# Substitutions in a minibinder against a KANL3/Tex30 domain

The target is a KANL3/Tex30 alpha/beta hydrolase-like domain-containing protein.

Target sequence: MTLPVLLGHGASGTAASMRPHVEGLRRRHVEASAVDLPRGNAERAVPVFAAMLGERPEAVVIGGHSYGGRVASMLAARQLVTGLVLLSYPLHRPGHPESLRTEHWAHIGCPVLLLSGESDPFARIELLRRSVGVLASAELITYPGVGHGLLAVLDDALDQVARFVNHLASSSRRRQK

Starting binder sequence: MERIRQELNEGVIHVEISRTEREYVFDVFNRRTGERRVLRYPRDDPSILMLLKQGRITLEELKMLMKD

Predicted complex (target, then binder):
Amino acid sequence: MTLPVLLGHGASGTAASMRPHVEGLRRRHVEASAVDLPRGNAERAVPVFAAMLGERPEAVVIGGHSYGGRVASMLAARQLVTGLVLLSYPLHRPGHPESLRTEHWAHIGCPVLLLSGESDPFARIELLRRSVGVLASAELITYPGVGHGLLAVLDDALDQVARFVNHLASSSRRRQK
Amino acid sequence: MERIRQELNEGVIHVEISRTEREYVFDVFNRRTGERRVLRYPRDDPSILMLLKQGRITLEELKMLMKD
């Protein structure tokens, strides 16, 4: 049944930083692993993430926290994958809400689940809600009182990721058969 | 809030955040490299106000501010 999930880490982390996410998804019977990404340059991280997809990239869900999600979204714009999971997507830098990191979003052809705190300084909620309209297939879930990062609401966030992945696994089997 | 002083990354990074009449100023010093950076934001920037709502900044947030 399993549809593997590969998760990138944030700007200050490593694959180990995603252990709570990976273990939590595994407890929900979702095959998951973390990807070590070079930090500091998202464009240089895309081929590193791509190398981890293996021989069936169309049968993988990719995603990540913050920077790792941005890298995954850039990959999803260039390579068809089963789904994309964005945890606290860094939509913009503080002070620069006019410079949204969404120019590649129109090229993402897979379903996207976005989970974000409503108090995230790197993703003003009104801009995020407007921006998801560019995605061909998107579901946005937001958490009042939550800033950057979802650890405070991790149980619910992982329930939503598992639901999303299980739905894709069912739909993918039907479409292919 | 007048001035916030933090040590991050196990004491490697010292951050001082202050407010002038027009700006928030982040004065960042890396003790390992000796490098210093100063970041400035408008005092009324909604994202900066939200970032500083809890009176401190995480290492991840600081790295996101300092990215090229």

Every structure here is predicted, and every binding outcome is computed from those structures rather than measured.

## Glu60 to Ala, Lys67 to Gly

What happens when the starting binder, the first template, has Glu60 cut to Ala and Lys67 to Gly?

Predicted binding is greatly reduced. In the template, Glu60 on helix 2 hydrogen-bonds to target His65, and Lys67 in the tail bonds through its backbone to target Arg93. The mutant cannot be placed reliably. A lost His65 bond or a floppier tail could be responsible.

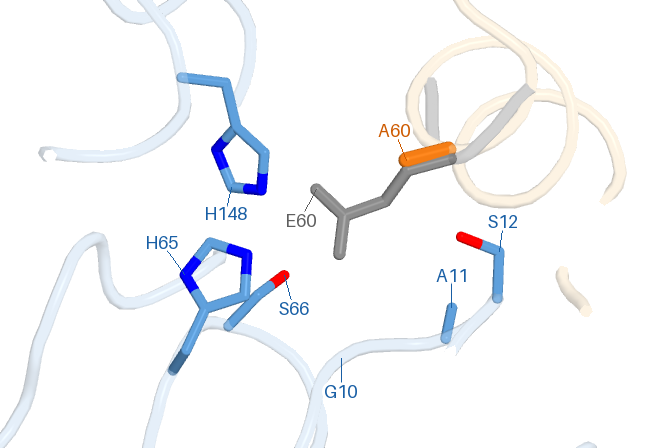
Glu60 to Ala, overlaid on the template's pose, with the old side chain gray, the new one orange, and target residues including Ser12 and His65 blue. These views use one predicted model apiece and draw its polar contacts as dashes; the text goes by what most predictions agree on, which may be fewer bonds.

## Met64 to Glu, Lys67 to Ala

How does the template respond to Met64 to Glu with Lys67 to Ala?

Predicted binding is essentially unchanged, so the template stays. Met64, on helix 2, rests against target Phe122 and His148. Glu64 touches the target's Phe122 and Pro90, hydrogen-bonds to its Ser66 and Tyr67 backbone, and forms a salt bridge with its Arg101. Ala67 keeps the backbone bond to target Arg93. The cost of burying a charge may offset the new bonds.

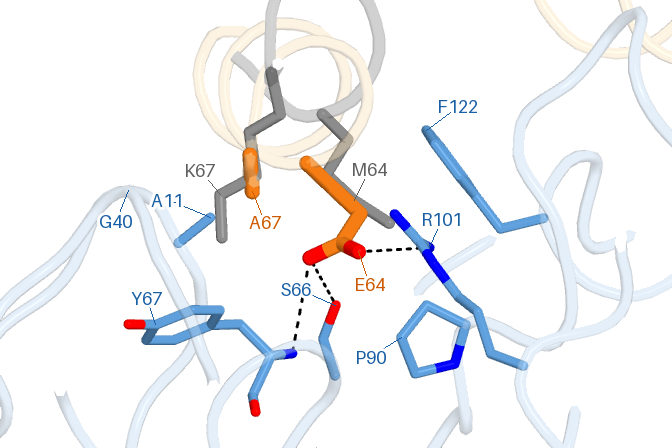
Met64 to Glu and Lys67 to Ala, with target Ser66, Tyr67, Arg101 and Phe122.

## Glu60 to Asp, Lys67 to Ala

What if Lys67 to Ala comes with Glu60 to Asp instead?

This mutant ranks worse, and its position on the target is uncertain. Asp keeps the charge but is one carbon shorter, so in this template it may reach target His65 less easily. Neither substitution is tested alone.

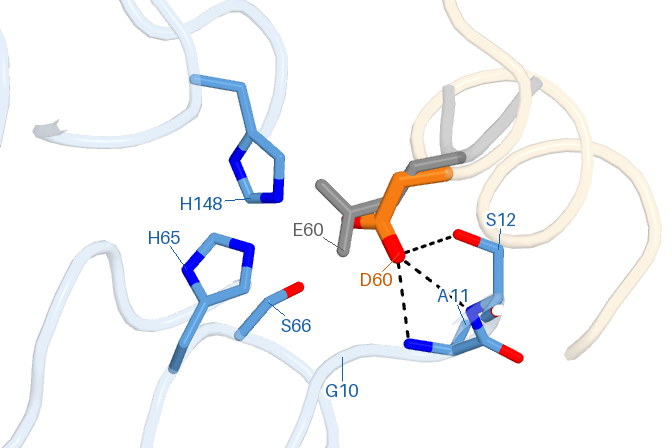
Glu60 to Asp, with target Ala11, Ser12 and His65.

## Glu60 to Asp, Leu65 to Val

How does Glu60 to Asp fare alongside Leu65 to Val?

Predicted binding is sharply reduced, and no dependable pose emerges. The binder's Leu65, on helix 2, lies against target Pro94 and Phe122. Valine is shorter and less suited to helices, which plausibly adds to any cost from Asp60.

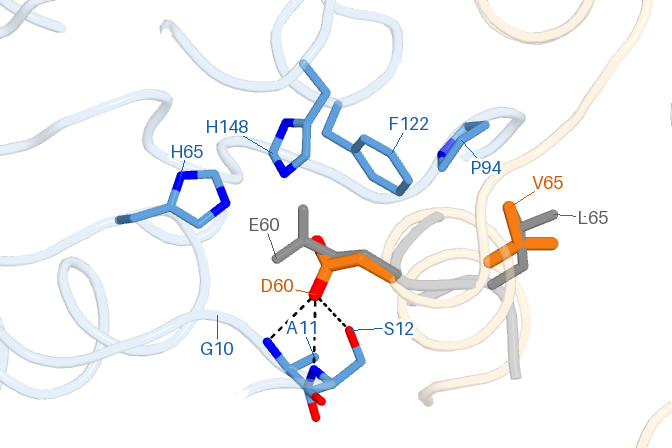
Glu60 to Asp and Leu65 to Val, with target His65, Pro94 and Phe122.

## Asp45 to Leu, Glu60 to Gln

What follows from removing negative charge through Asp45 to Leu and Glu60 to Gln?

The mutant ranks worse. Asp45, in a binder loop, hydrogen-bonds to the backbone of target Gly95, which a leucine side chain cannot do. Gln60 could in principle still bond to target His65, but the modelled complex is too uncertain to show what survives.

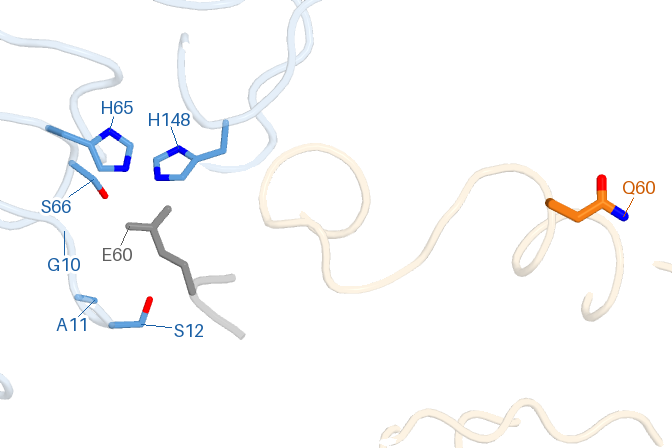
Glu60 to Gln, overlaid on the template's pose, with target Ser12 and His65.

## Tyr24 to Phe, Lys63 to Met

Where do Tyr24 to Phe and Lys63 to Met leave the design?

Predicted binding is improved, and this mutant becomes the template. Lys63, on helix 2, lies against target Ala11 and Ser12, with its positive charge near target Arg39. Neutral Met63 only grazes Ala11 and Ser12. Relief of repulsion may help, although the Glu64 mutant also loses that close approach without gaining rank. Position 24, on strand 3, has no consistent target contact with either residue, but an indirect contribution remains possible.

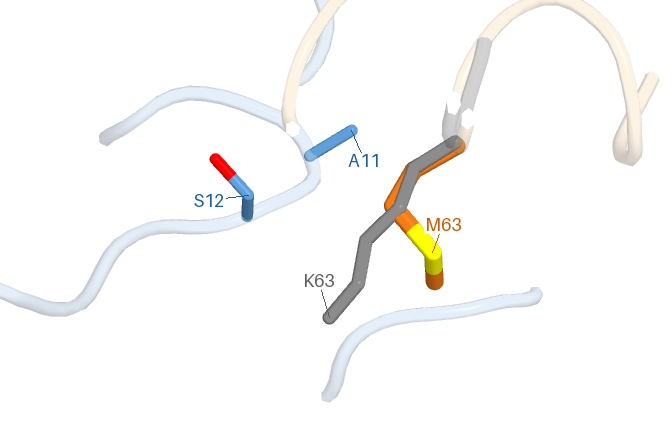
Lys63 to Met, with target Ala11 and Ser12.

## Ile48 to Arg, Glu61 to Asp

What do Ile48 to Arg and Glu61 to Asp do to this new template?

They greatly reduce predicted binding, leaving no trustworthy pose. Ile48 on helix 1 touches target Pro94, and Glu61 on helix 2 leans on target Phe122. Both partners are nonpolar rings, which probably suit neither a long, charged arginine nor an aspartate with less hydrocarbon to offer.

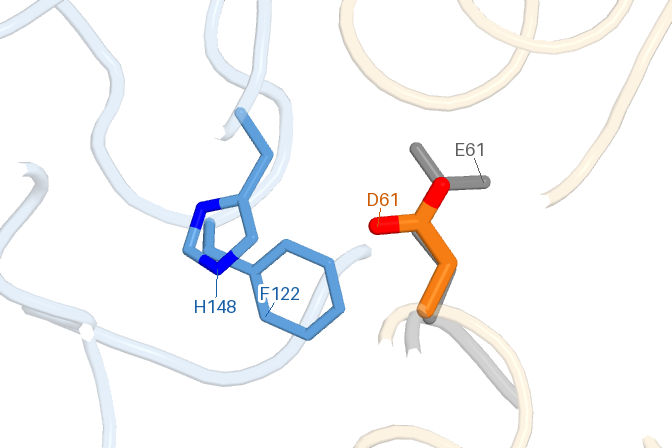
Glu61 to Asp, with target Phe122 and His148.

## Leu59 to His, Leu65 to Tyr

Suppose helix 2 gains rings through Leu59 to His and Leu65 to Tyr. How does it rank?

It ranks far worse. Leu59 contacts target Ser12, while Leu65 sits against target Pro94 and Phe122. Stiffer, more polar side chains may fit these places poorly, though without a reliable pose the fault cannot be located.

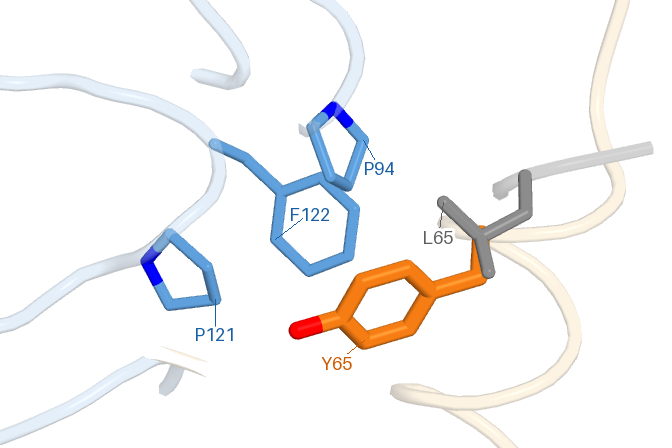
Leu65 to Tyr, with target Pro94, Pro121 and Phe122.

## Lys67 to Leu, Asp68 to Pro

What comes of changing the tail with Lys67 to Leu and Asp68 to Pro?

The mutant ranks better, and both substitutions are carried forward. In the outgoing template, Lys67 touches target Gly40 and Asp68 forms a salt bridge with target Arg93. That bridge goes, but Leu67 keeps the Gly40 contact, and both new residues hydrogen-bond through their backbones to target Arg101. The binder's Met64 also gains contact with target Pro90. A stiffer, less charged tail may present its backbone more favorably.

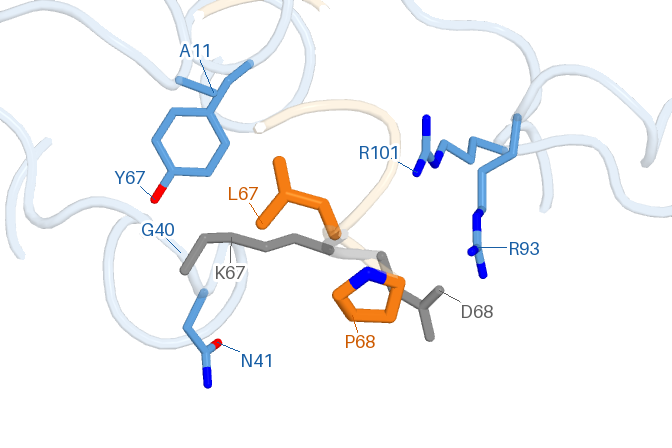
Lys67 to Leu and Asp68 to Pro, with target Gly40, Arg93 and Arg101.

## Met63 to Tyr, Leu65 to Met

How do Met63 to Tyr and Leu65 to Met affect predicted binding?

It stays about the same, and neither is kept. Tyr63 meets target Ala11 and Ser12 as Met63 does. Met65 preserves leucine's contacts with target Pro94 and Phe122 and its backbone bond to target Arg93. Flexible, nonpolar methionine seems a fair stand-in for leucine here.

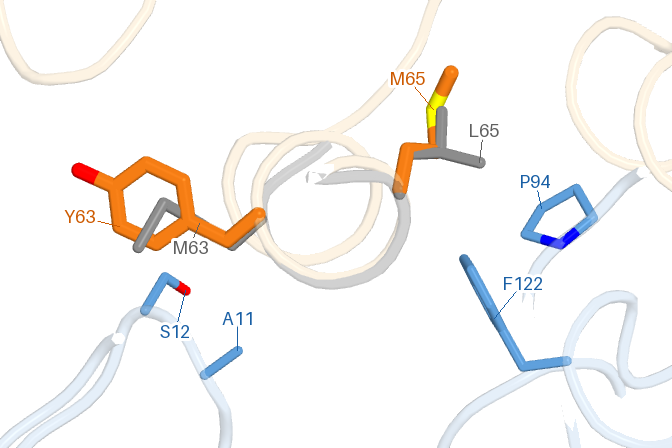
Leu65 to Met and Met63 to Tyr, with target Ala11, Ser12, Pro94 and Phe122.

## Met50 to Tyr, Glu60 to Leu

What is the effect of Met50 to Tyr together with Glu60 to Leu?

Predicted binding is much reduced, and the binder finds no convincing placement. Met50, on helix 1, lies along target Ser119 and Pro121, where tyrosine may be too bulky. The Leu60 side chain cannot hydrogen-bond to target His65. Either change could account for the drop.

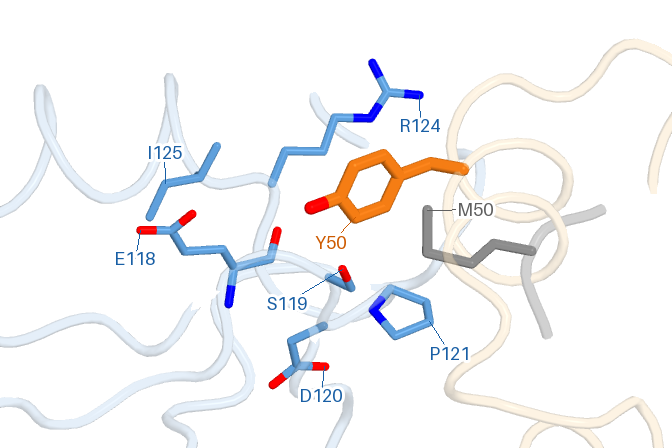
Met50 to Tyr, overlaid on the template's pose, with target Ser119, Asp120 and Pro121.

## Glu7 to Ser, Glu60 to Asp

How does the current template take Glu7 to Ser with Glu60 to Asp?

The mutant ranks about level, so the template is retained. Position 7, on strand 1, makes no lasting target contact before or after. Asp60 keeps the hydrogen bond to target His65 and adds bonds to the target's Ala11 backbone and Ser12, while binder Glu61 picks up target His148. Aspartate can therefore reach, and its earlier poor showings may reflect the accompanying substitutions or the older template.

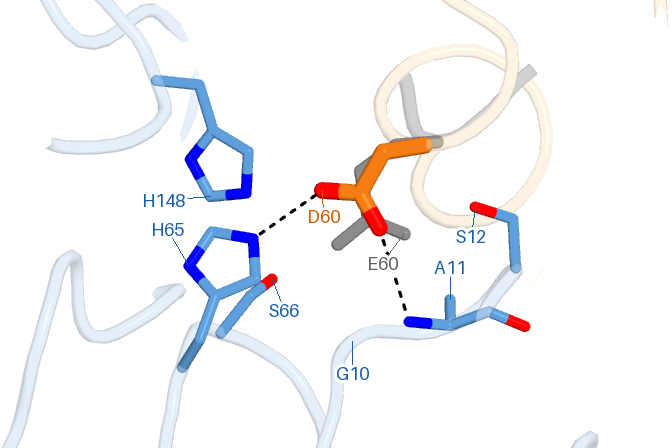
Glu60 to Asp, with target Ala11, Ser12, His65 and His148.

## Leu65 to Trp, Leu67 to Trp

What results from Leu65 to Trp and Leu67 to Trp?

The mutant ranks far worse, with no well-defined pose. Leu65 fits against target Pro94 and Phe122, and Leu67 touches target Gly40 while its backbone bonds to target Arg101. Tryptophan probably overfills one or both sites, in keeping with the poor result for the Tyr65 mutant.

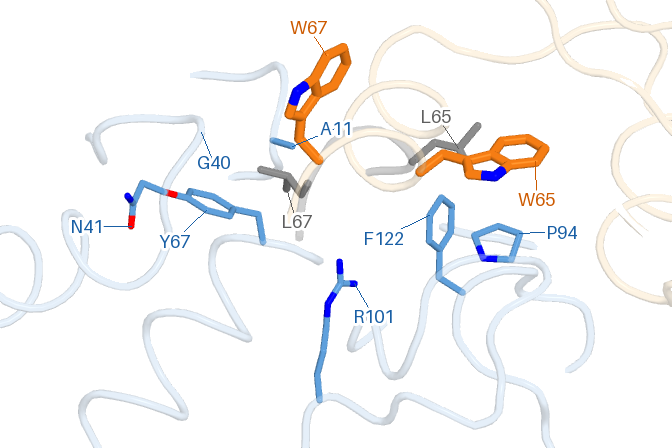
Leu65 to Trp and Leu67 to Trp, with target Gly40, Pro94, Arg101 and Phe122.

## Met63 to Thr, Met64 to Gln

What if helix 2 becomes more polar through Met63 to Thr and Met64 to Gln?

Predicted binding is improved, making this the template. Thr63 keeps the contacts with target Ala11 and Ser12. Gln64 lies against target Pro90 and Phe122, as methionine does, and adds a hydrogen bond to target Ser66. Unlike the earlier Glu64, it makes that bond without carrying a charge. This may explain the gain, although Thr63 could share the credit.

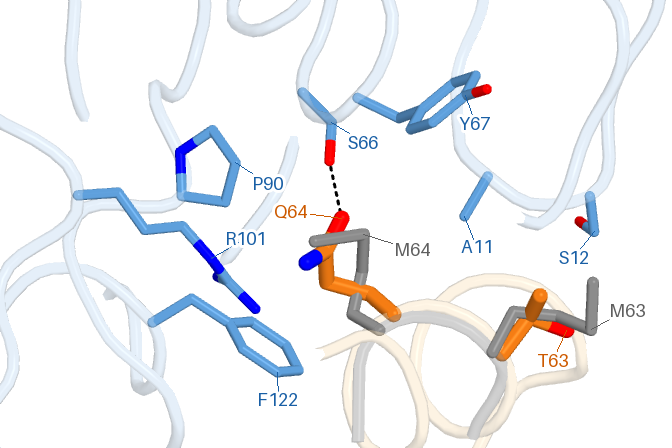
Met64 to Gln and Met63 to Thr, with target Ser12, Ser66, Pro90 and Phe122.

## Leu51 to Val, Leu67 to Gln

How does a mutant with Leu51 to Val and Leu67 to Gln compare?

It ranks far worse. Leu51, on helix 1, spans target Pro121 and Phe122, whereas the shorter valine reaches only Pro121. Gln67 retains leucine's contacts with target Gly40 and Tyr67 and adds target Ala11, but loses the backbone bond to target Arg101. Either loss, or both, may lie behind the decline.

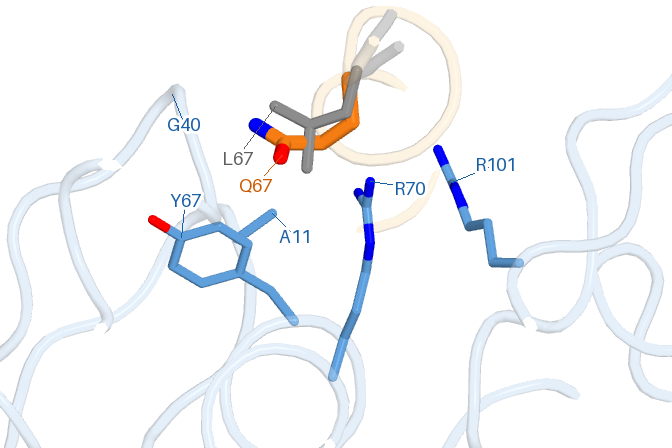
Leu67 to Gln, with target Ala11, Gly40, Tyr67 and Arg101.

## Met50 to Leu, Gln64 to Val

What happens with Met50 to Leu and Gln64 to Val?

Predicted binding is strongly reduced. Met50 stretches across target Ser119, Asp120 and Pro121, while leucine meets only Ser119. Val64 still touches target Phe122 but gives up the target's Pro90 and the bond to its Ser66. Binder Thr63 also slips off target Ser12. Both branched replacements appear to lack the necessary reach.

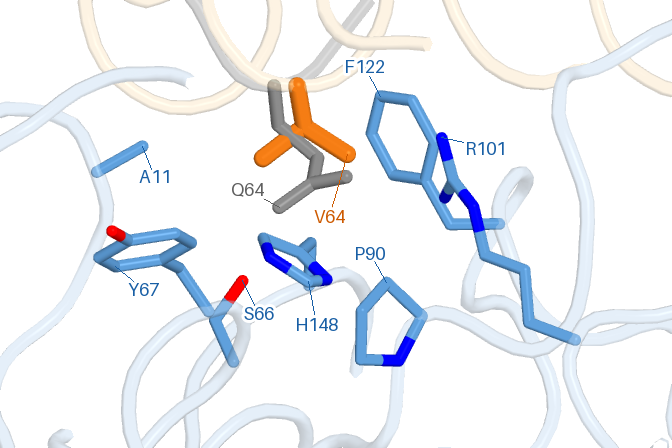
Gln64 to Val, with target Ser66, Pro90 and Phe122.

## Gln64 to Tyr, Leu65 to Val

Where does pairing Gln64 to Tyr with Leu65 to Val place the mutant?

It ranks far worse than the template and cannot be positioned with confidence. Tyrosine may be too large for the spot where Gln64 meets target Ser66, Pro90 and Phe122. Valine may again be too short to replace Leu65 against target Pro94 and Phe122.

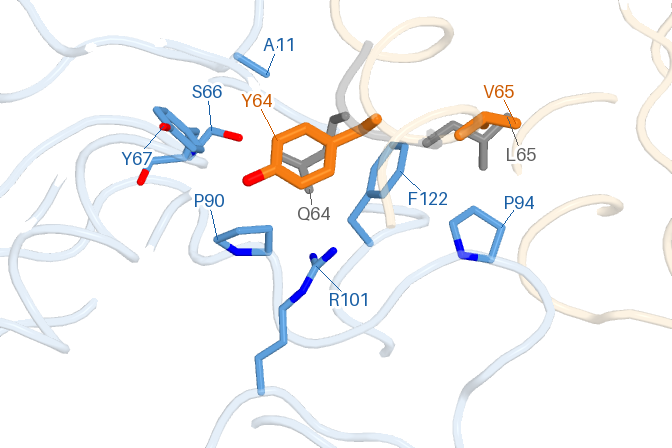
Gln64 to Tyr and Leu65 to Val, with target Ser66, Pro90, Pro94 and Phe122.

## Tyr24 to Phe, Lys63 to Thr, Met64 to Gln, Lys67 to Leu, Asp68 to Pro

The best design carries these five substitutions, with Thr63 reached by way of Met. It ranks far better than the start, and its interface is confidently predicted.

Final binder sequence: MERIRQELNEGVIHVEISRTEREFVFDVFNRRTGERRVLRYPRDDPSILMLLKQGRITLEELTQLMLP

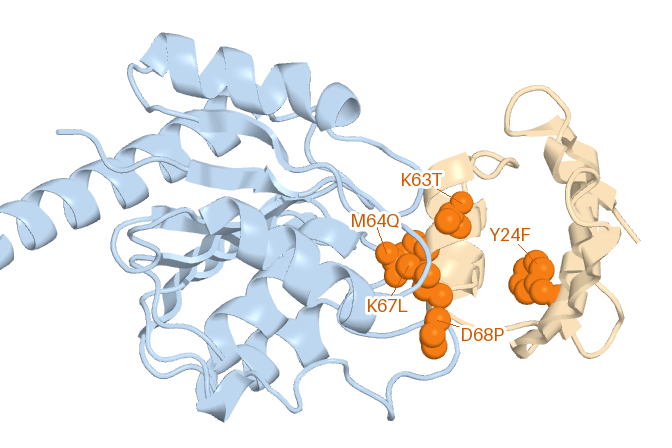
The whole final complex, with the target pale blue, the binder pale orange, and side chains that differ from the start as orange spheres.

What does this target want from a binder? Because the substitutions come in pairs, preferences at single positions are inferences.

The predictions favor nonpolar cover for target Pro94, Pro121 and Phe122, supplied by the binder's Tyr41, Ile48, Met50, Leu51 and Leu or Met at 65, with help from Glu61. Alongside, binder Asp45 and Ser47 hydrogen-bond to the target backbone at Gly95 and Pro121.

On helix 2, they favor an acid at 60 for target His65: Glu, or Asp in a suitable background. Position 63, near target Arg39, does best uncharged. Position 64 suits a long, slender, neutral residue such as Gln, which reaches target Ser66 while lying against Pro90 and Phe122. In the tail, Leu67 and Pro68 offer backbone bonds to target Arg101, and Pro68 also to target Arg70.

The predictions disfavor mutants that remove the acid at 60, put a charge at 48, shorten 51, 64 or 65 to valine, or place large aromatic rings at 50, 64, 65 or 67.